# Minibinder variants against a Paenibacillus DUF3221 protein

The target was a DUF3221 domain-containing protein from Paenibacillus. Its binding site combined an exposed strand edge, the loops and short helix around it, and a hydrophobic helix near the N-terminus.

Target sequence: MSKIMMWLFVLLAWIAGPPSPDRAAEERWDVKEGYVVAKEDGRVLAVRDKVPDRHTPLNRILEEAMPNAIWLTVSPADYHAVEIRDHIGISIPNGAINQSYPAQAAADVKKLNSP

Starting minibinder, 68 residues: QNYIYHFDPEGYLQYKGPSNKEFYKLFEIVYPILEEELKKRGVSEQEISLRLSDIYVILLKLYKKENQ

Predicted structure:
Amino acid sequence: MSKIMMWLFVLLAWIAGPPSPDRAAEERWDVKEGYVVAKEDGRVLAVRDKVPDRHTPLNRILEEAMPNAIWLTVSPADYHAVEIRDHIGISIPNGAINQSYPAQAAADVKKLNSP
Amino acid sequence: QNYIYHFDPEGYLQYKGPSNKEFYKLFEIVYPILEEELKKRGVSEQEISLRLSDIYVILLKLYKKENQ
């Protein structure tokens, strides 16, 4: 029942297209800064917005952050220089992002101290 | 900030968040159809990737809200 209505909404919205590229670009995370929520095997998981409760389990963090989460493959020096909950600056030198959830990219990161 | 995006539908379909197999089956059928239509309309491959990704996330969020 609702499945057919959902399919119709998908087709109509997609065929009509999103608004102009300017609005699409404004809504999309620029991946210039983020917050560390996990670290694993030379990779740092970052989300767009700070997680207000430090006890939120990772699976909840990822549910709430969607689509704004990215695994960053970083140098060993960068990996050890950042900690969970740090605000970090992110640079993706090759400009390539694999669009999955979370997304994936090779990156340089650095800890940001403020605001 | 002009990134090159590679759409990875398997990475979306394997996400362990919402456990709705029916949604994933529907999206797996639909996204190639939508991709082909955008190609016919002359939309670039990069923009197709962005639109498919955005639509997947929006629909998933709506599907989760409806099934709570």

In the starting design, the binder's strand paired with target G95, I97 and Q99. Binder helix 1 lay against target S100 and Y101, while helices 2 and 3 met target W7 and W14, with helix 3 also reaching target E63, M66 and P67. All structures and binding effects here were computed, so they are plausible estimates rather than measurements. Each mutant was made from and compared with the current lead, the best design up to that point.

Mutant 1. Introduced into the binder, G11S gave a lower predicted affinity. G11, in helix 1, had only grazed target S100 and Y101, and with serine the binder could not be placed reliably. The position may lack room for a side chain, or may need a backbone shape that glycine adopts most easily. The starting design remained the current lead.

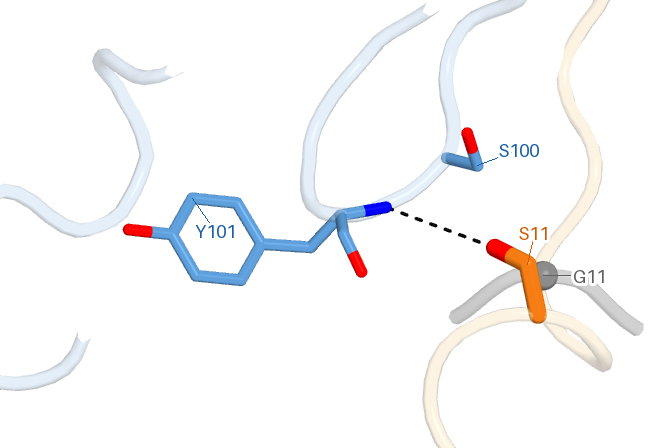
G11S beside target S100 and Y101, with the old side chain in gray, the new one in orange and target residues in blue. Here and below, any dashes link polar atoms that lie close in one sampled model; the text counts only contacts that most of the models share.

Mutant 2. For H6F with R41A, the prediction was weaker binding than the current lead. H6, in the strand, had made backbone hydrogen bonds with target I97 and Q99. R41, in helix 2, had rested on target I15 and hydrogen-bonded to its backbone. An alanine side chain cannot donate that bond, but the mutant's binding mode was uncertain and either mutation could have been responsible. Neither was kept.

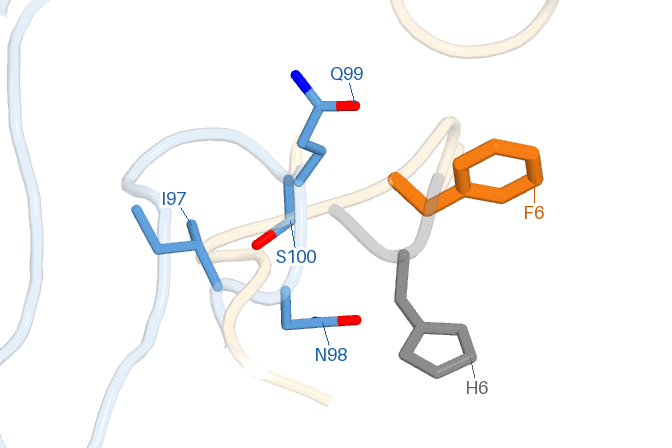
H6F, laid onto the earlier design's pose, with target I97, N98, Q99 and S100.

Mutant 3. Y12F with V57F was, as modelled, a gain for binding. F12 kept the tyrosine's packing against target Q99, S100 and Y101, so those contacts did not need the hydroxyl. In helix 3, V57 had reached only target P67, whereas F57 also covered M66 and Y101. The binder shifted: D54 gained a salt bridge to target R23, L62 met target W7, and L59 moved from target V10 to L11, while V30 and L38 left target W7 and W14, respectively. Fuller coverage of a hydrophobic patch by F57 was a plausible cause, although neither mutation was tested alone. Both were carried forward.

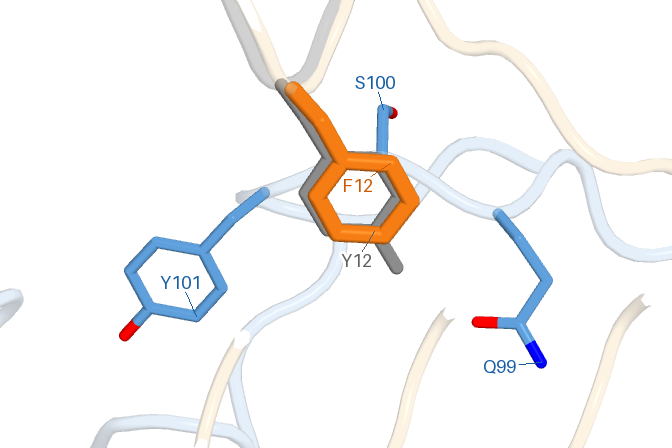
Y12F with target Q99, S100 and Y101.

Mutant 4. The predicted effect of Y3W with S53I on binding was strongly negative. Y3, just before the strand, had nestled among target D30, V31, I92, G95 and I97 and hydrogen-bonded to the D30 backbone. S53, in helix 3, had only brushed target Q99. No dependable complex emerged for the mutant. Tryptophan may have fitted poorly where tyrosine supplied both a ring and a hydroxyl, though the bulkier I53 could also have interfered. The pair was dropped.

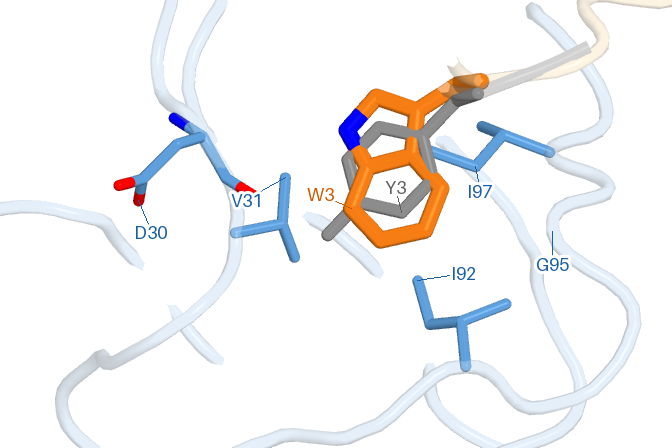
Y3W with target D30, V31, I92, G95 and I97.

Mutant 5. The L13K variant outperformed the current lead in predicted binding. Neither residue at this helix 1 position made lasting contact with the target, and the only gain was elsewhere, where binder P18 settled against target E63. The contacts did not readily explain the result, though lysine generally suits an exposed position better than leucine. L13K was carried forward.

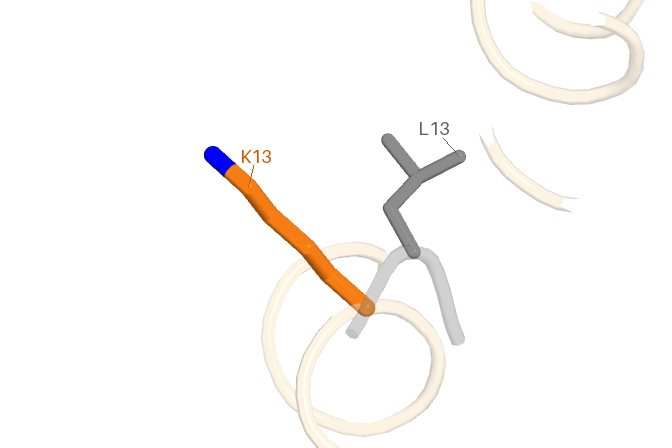
L13K, with no target residue close enough to be drawn.

Mutant 6. Introduced together, F12H and L50F severely compromised the predicted affinity. F12 had lain against target Q99, S100 and Y101, and L50, in helix 3, against target R28. The mutant's position on the target was unresolved. The smaller, more polar histidine may have been a poor substitute for the phenyl ring, but its effect could not be separated from that of added bulk at position 50. Neither mutation was kept.

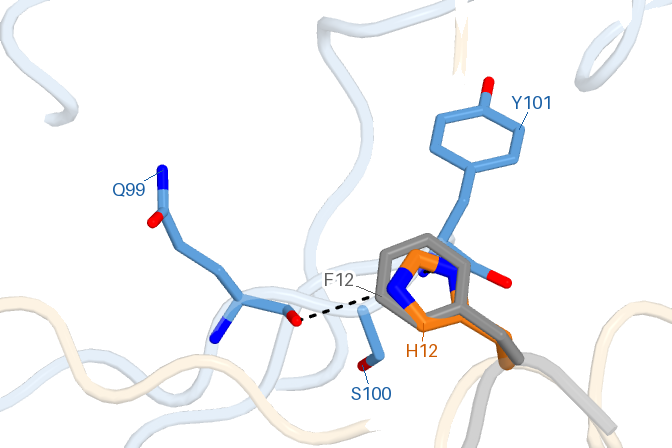
F12H with target Q99, S100 and Y101.

Mutant 7. For L26Y with K64W, computed binding was much weaker than that of the current lead. In helix 2, L26 had packed against target W7, whereas Y26 touched target M1 instead. In helix 3, W64 lay against target E63 and M66 but could not form the salt bridge that K64 had made with E63. Binder Y15 also lost its hydrogen bond to E63, while binder K61 gained contact with M66. The new packing apparently failed to make up for the losses at W7 and E63, and the pair was dropped.

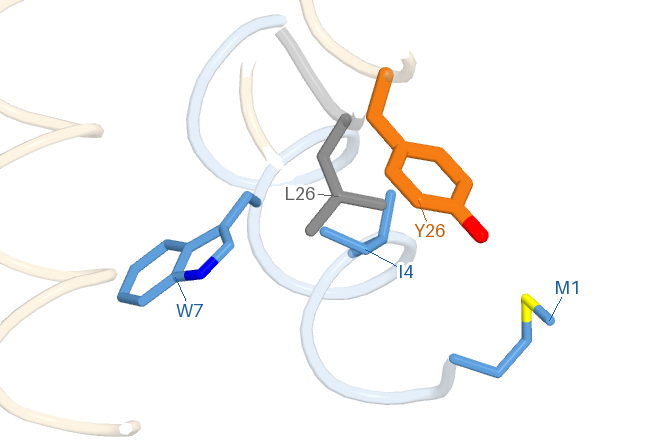
L26Y with target M1, I4 and W7.

Mutant 8. Going by the prediction, H6K was a gain for binding. K6 made the same backbone hydrogen bonds to target I97 and Q99 as histidine had, so the strand pairing did not depend on the ring. Elsewhere, binder Y63 picked up target W7 and binder Y15 left target L62. These changes offered no clear reason for the improvement. H6K joined the current lead.

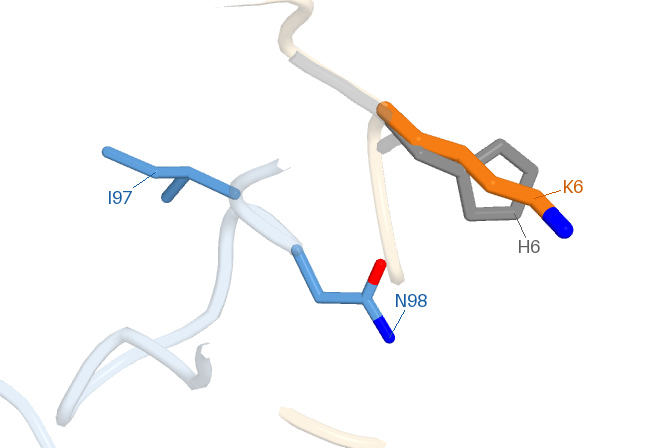
H6K with target I97 and N98.

Mutant 9. The variant with R41K and L59G was predicted to outperform the current lead. By this stage R41 only skimmed target I15 and A16, whereas K41 hydrogen-bonded to the I15 backbone. In helix 3, L59 had packed against target W7 and L11, and glycine left just a faint touch on W7. Binder I55 also lost target L11, and binder Y63 lost target W7. The hydrogen bond may have helped, but neither mutation was isolated, and the contacts did not explain why the lost packing was tolerated. Both were carried forward.

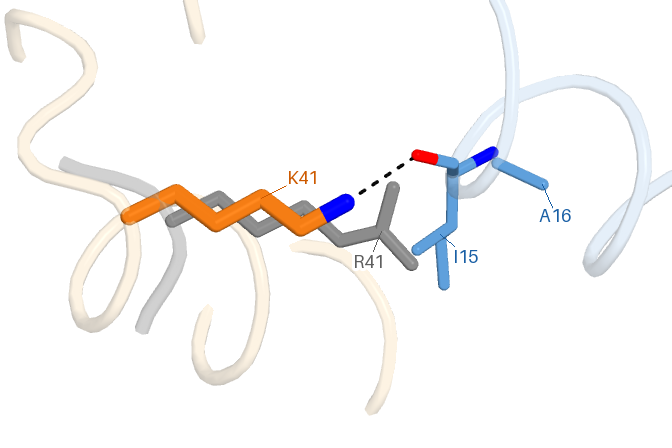
R41K with target I15 and A16.

Mutant 10. The computed effect of I55V on binding was roughly neutral. I55, in helix 3, had touched target W7 and W14, and the shorter valine kept only W14. Binder Y15 also lost its hydrogen bond to target E63. A branched hydrophobic residue against W14 seemed sufficient, and the Y15 bond appeared dispensable in this setting. The current lead kept I55.

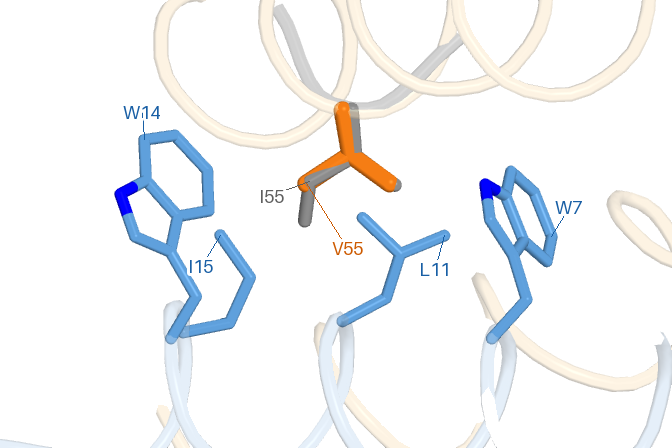
I55V with target W7, L11, W14 and I15.

Mutant 11. Introduced into the binder, Y3A and F27S gave a far lower predicted affinity. Alanine removed the ring that had sat among target V31, I92, G95 and I97, along with the hydroxyl available to the D30 backbone, and no trustworthy arrangement of the complex was found. F27, in helix 2, had scarcely reached target W7, but serine there might have loosened the binder's own core. Neither mutation was kept.

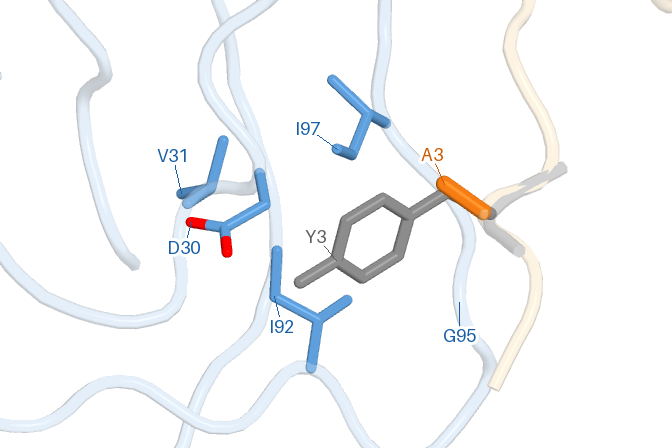
Y3A with target D30, V31, I92, G95 and I97.

Mutant 12. For F7N with V30L, the prediction was greatly weakened binding. F7, in the strand, had made only glancing contact with target Q99, while V30, in helix 2, had packed against target W7 and L11. The mutant could not be placed with any certainty. Leucine might have crowded the target helix, or asparagine might have removed hydrophobic support within the binder. The current lead was unchanged.

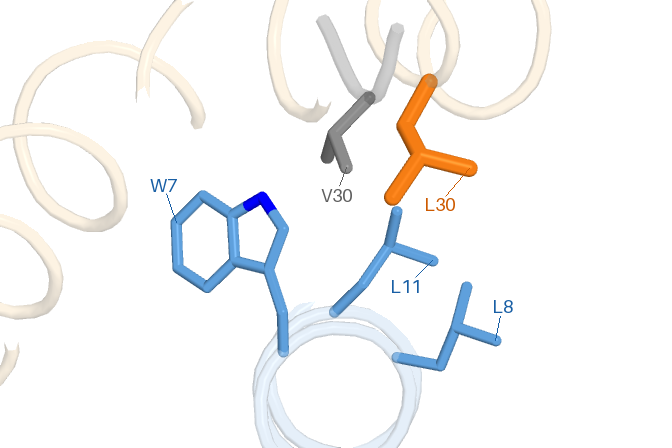
V30L, laid onto the earlier design's pose, with target W7, L8 and L11.

Mutant 13. F7N with P18H was, as modelled, a large loss for binding. P18, in a binder loop, had rested on target E63, and F7 had lain at the fringe of target Q99. Again the binding mode was undetermined. Sharing F7N with the previous mutant cast suspicion on that mutation, without clearing either partner. The pair was dropped.

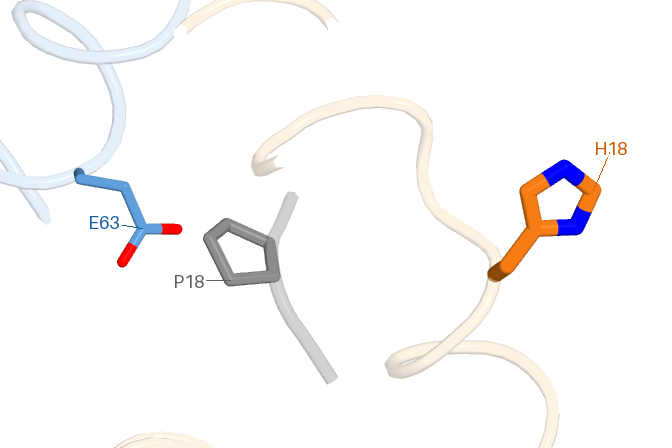
P18H, laid onto the earlier design's pose, with target E63.

Mutant 14. The predicted effect of G11A on binding was strongly negative. Where glycine had lightly touched target S100 and Y101, alanine packed directly against S100. Binder D8 lost both its own contact with S100 and its hydrogen bond to target Q104. Together with G11S, this suggested that even a small side chain here disturbed the fit of the neighbouring binder loop. G11 was retained.

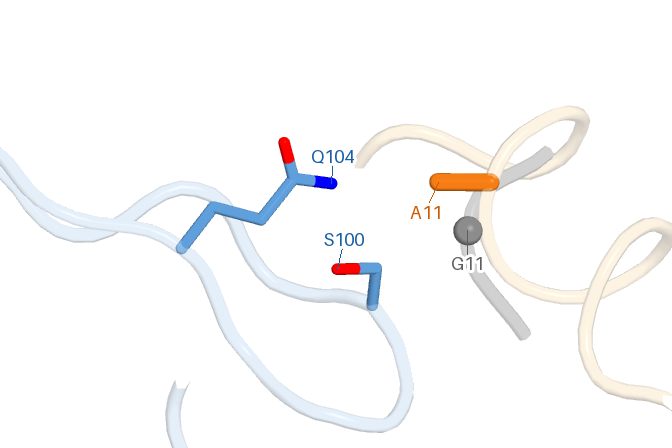
G11A with target S100 and Q104.

Mutant 15. The variant with Y5D and N67Q fell far short of the current lead in computed binding. Y5, in the strand, had lain across target I97 and Q99, whereas N67, at the end of helix 3, had hardly met target K3. The mutant had no well-defined place on the target. Y5D seemed the likelier cause, since aspartate is poor at both forming strands and covering isoleucine, but it was not tested alone. Neither mutation was kept.

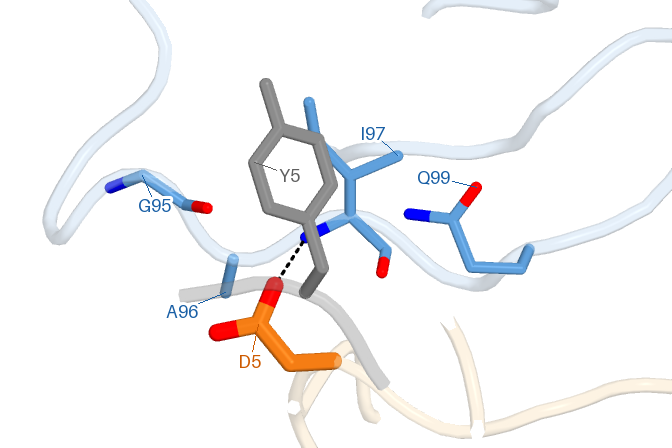
Y5D with target G95, A96, I97 and Q99.

Mutant 16. Introduced alone, F12I sharply reduced the predicted affinity. Phenylalanine had spanned target Q99, S100 and Y101, but isoleucine reached only S100. Binder D8 gained contact with target N98 and lost its hydrogen bond to target Q104. Hydrophobicity alone was apparently insufficient, and this surface seemed to suit a broad, flat ring. F12 was retained.

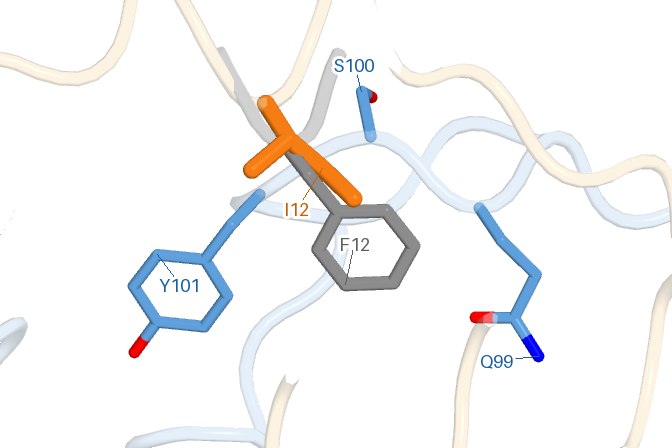
F12I with target Q99, S100 and Y101.

Mutant 17. For F7T, modelled binding was far weaker than that of the current lead. Both residues only grazed target Q99, yet the binder shifted on the target. Direct contacts did not explain the loss. In line with both F7N mutants, the phenyl ring may have braced the strand against the rest of the binder. F7 was retained.

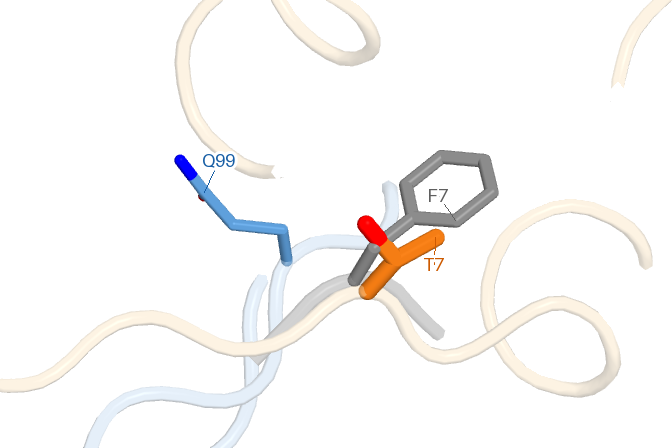
F7T with target Q99.

The best design overall was mutant 9, which carried H6K, Y12F, L13K, R41K, V57F and L59G. Its predicted binding was far better than that of the starting design, and its interface was modelled with confidence.

Final sequence: QNYIYKFDPEGFKQYKGPSNKEFYKLFEIVYPILEEELKKKGVSEQEISLRLSDIYFIGLKLYKKENQ

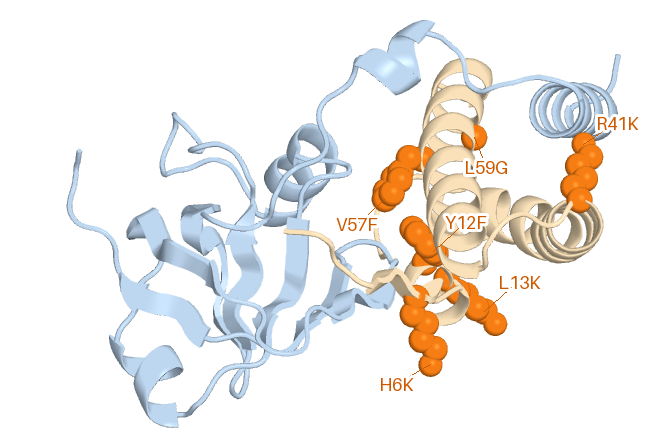
The whole final complex, with the target in pale blue, the binder in pale orange and the side chains that differ from the start as orange spheres.

Against this target, the predictions favoured a binder whose backbone at positions 4, 6 and 8 paired with target G95, I97 and Q99, with aromatic side chains around that pairing. These were binder Y3 among target D30, V31 and I92, Y5 over target I97, F12 across target Q99 to Y101, and F57 on target M66, P67 and Y101. The support for Y3, Y5 and F57 came only from paired mutations. Hydrophobic residues at binder positions 23, 26, 30, 34 and 55 covered the target helix from W7 to I15. Polar contacts completed the interface, joining binder D8 to target Q104, K41 to the target I15 backbone, D54 to target R28 and K64 to target E63.

The predictions also favoured lysine at binder positions 6 and 13, and keeping F7 and G11 despite their slight contact with the target. They disfavoured even small side chains at position 11, small polar residues at 7 and isoleucine at 12. Less certainly, they argued against histidine at 12 and against replacing Y3, Y5 or the L26 and K64 pair.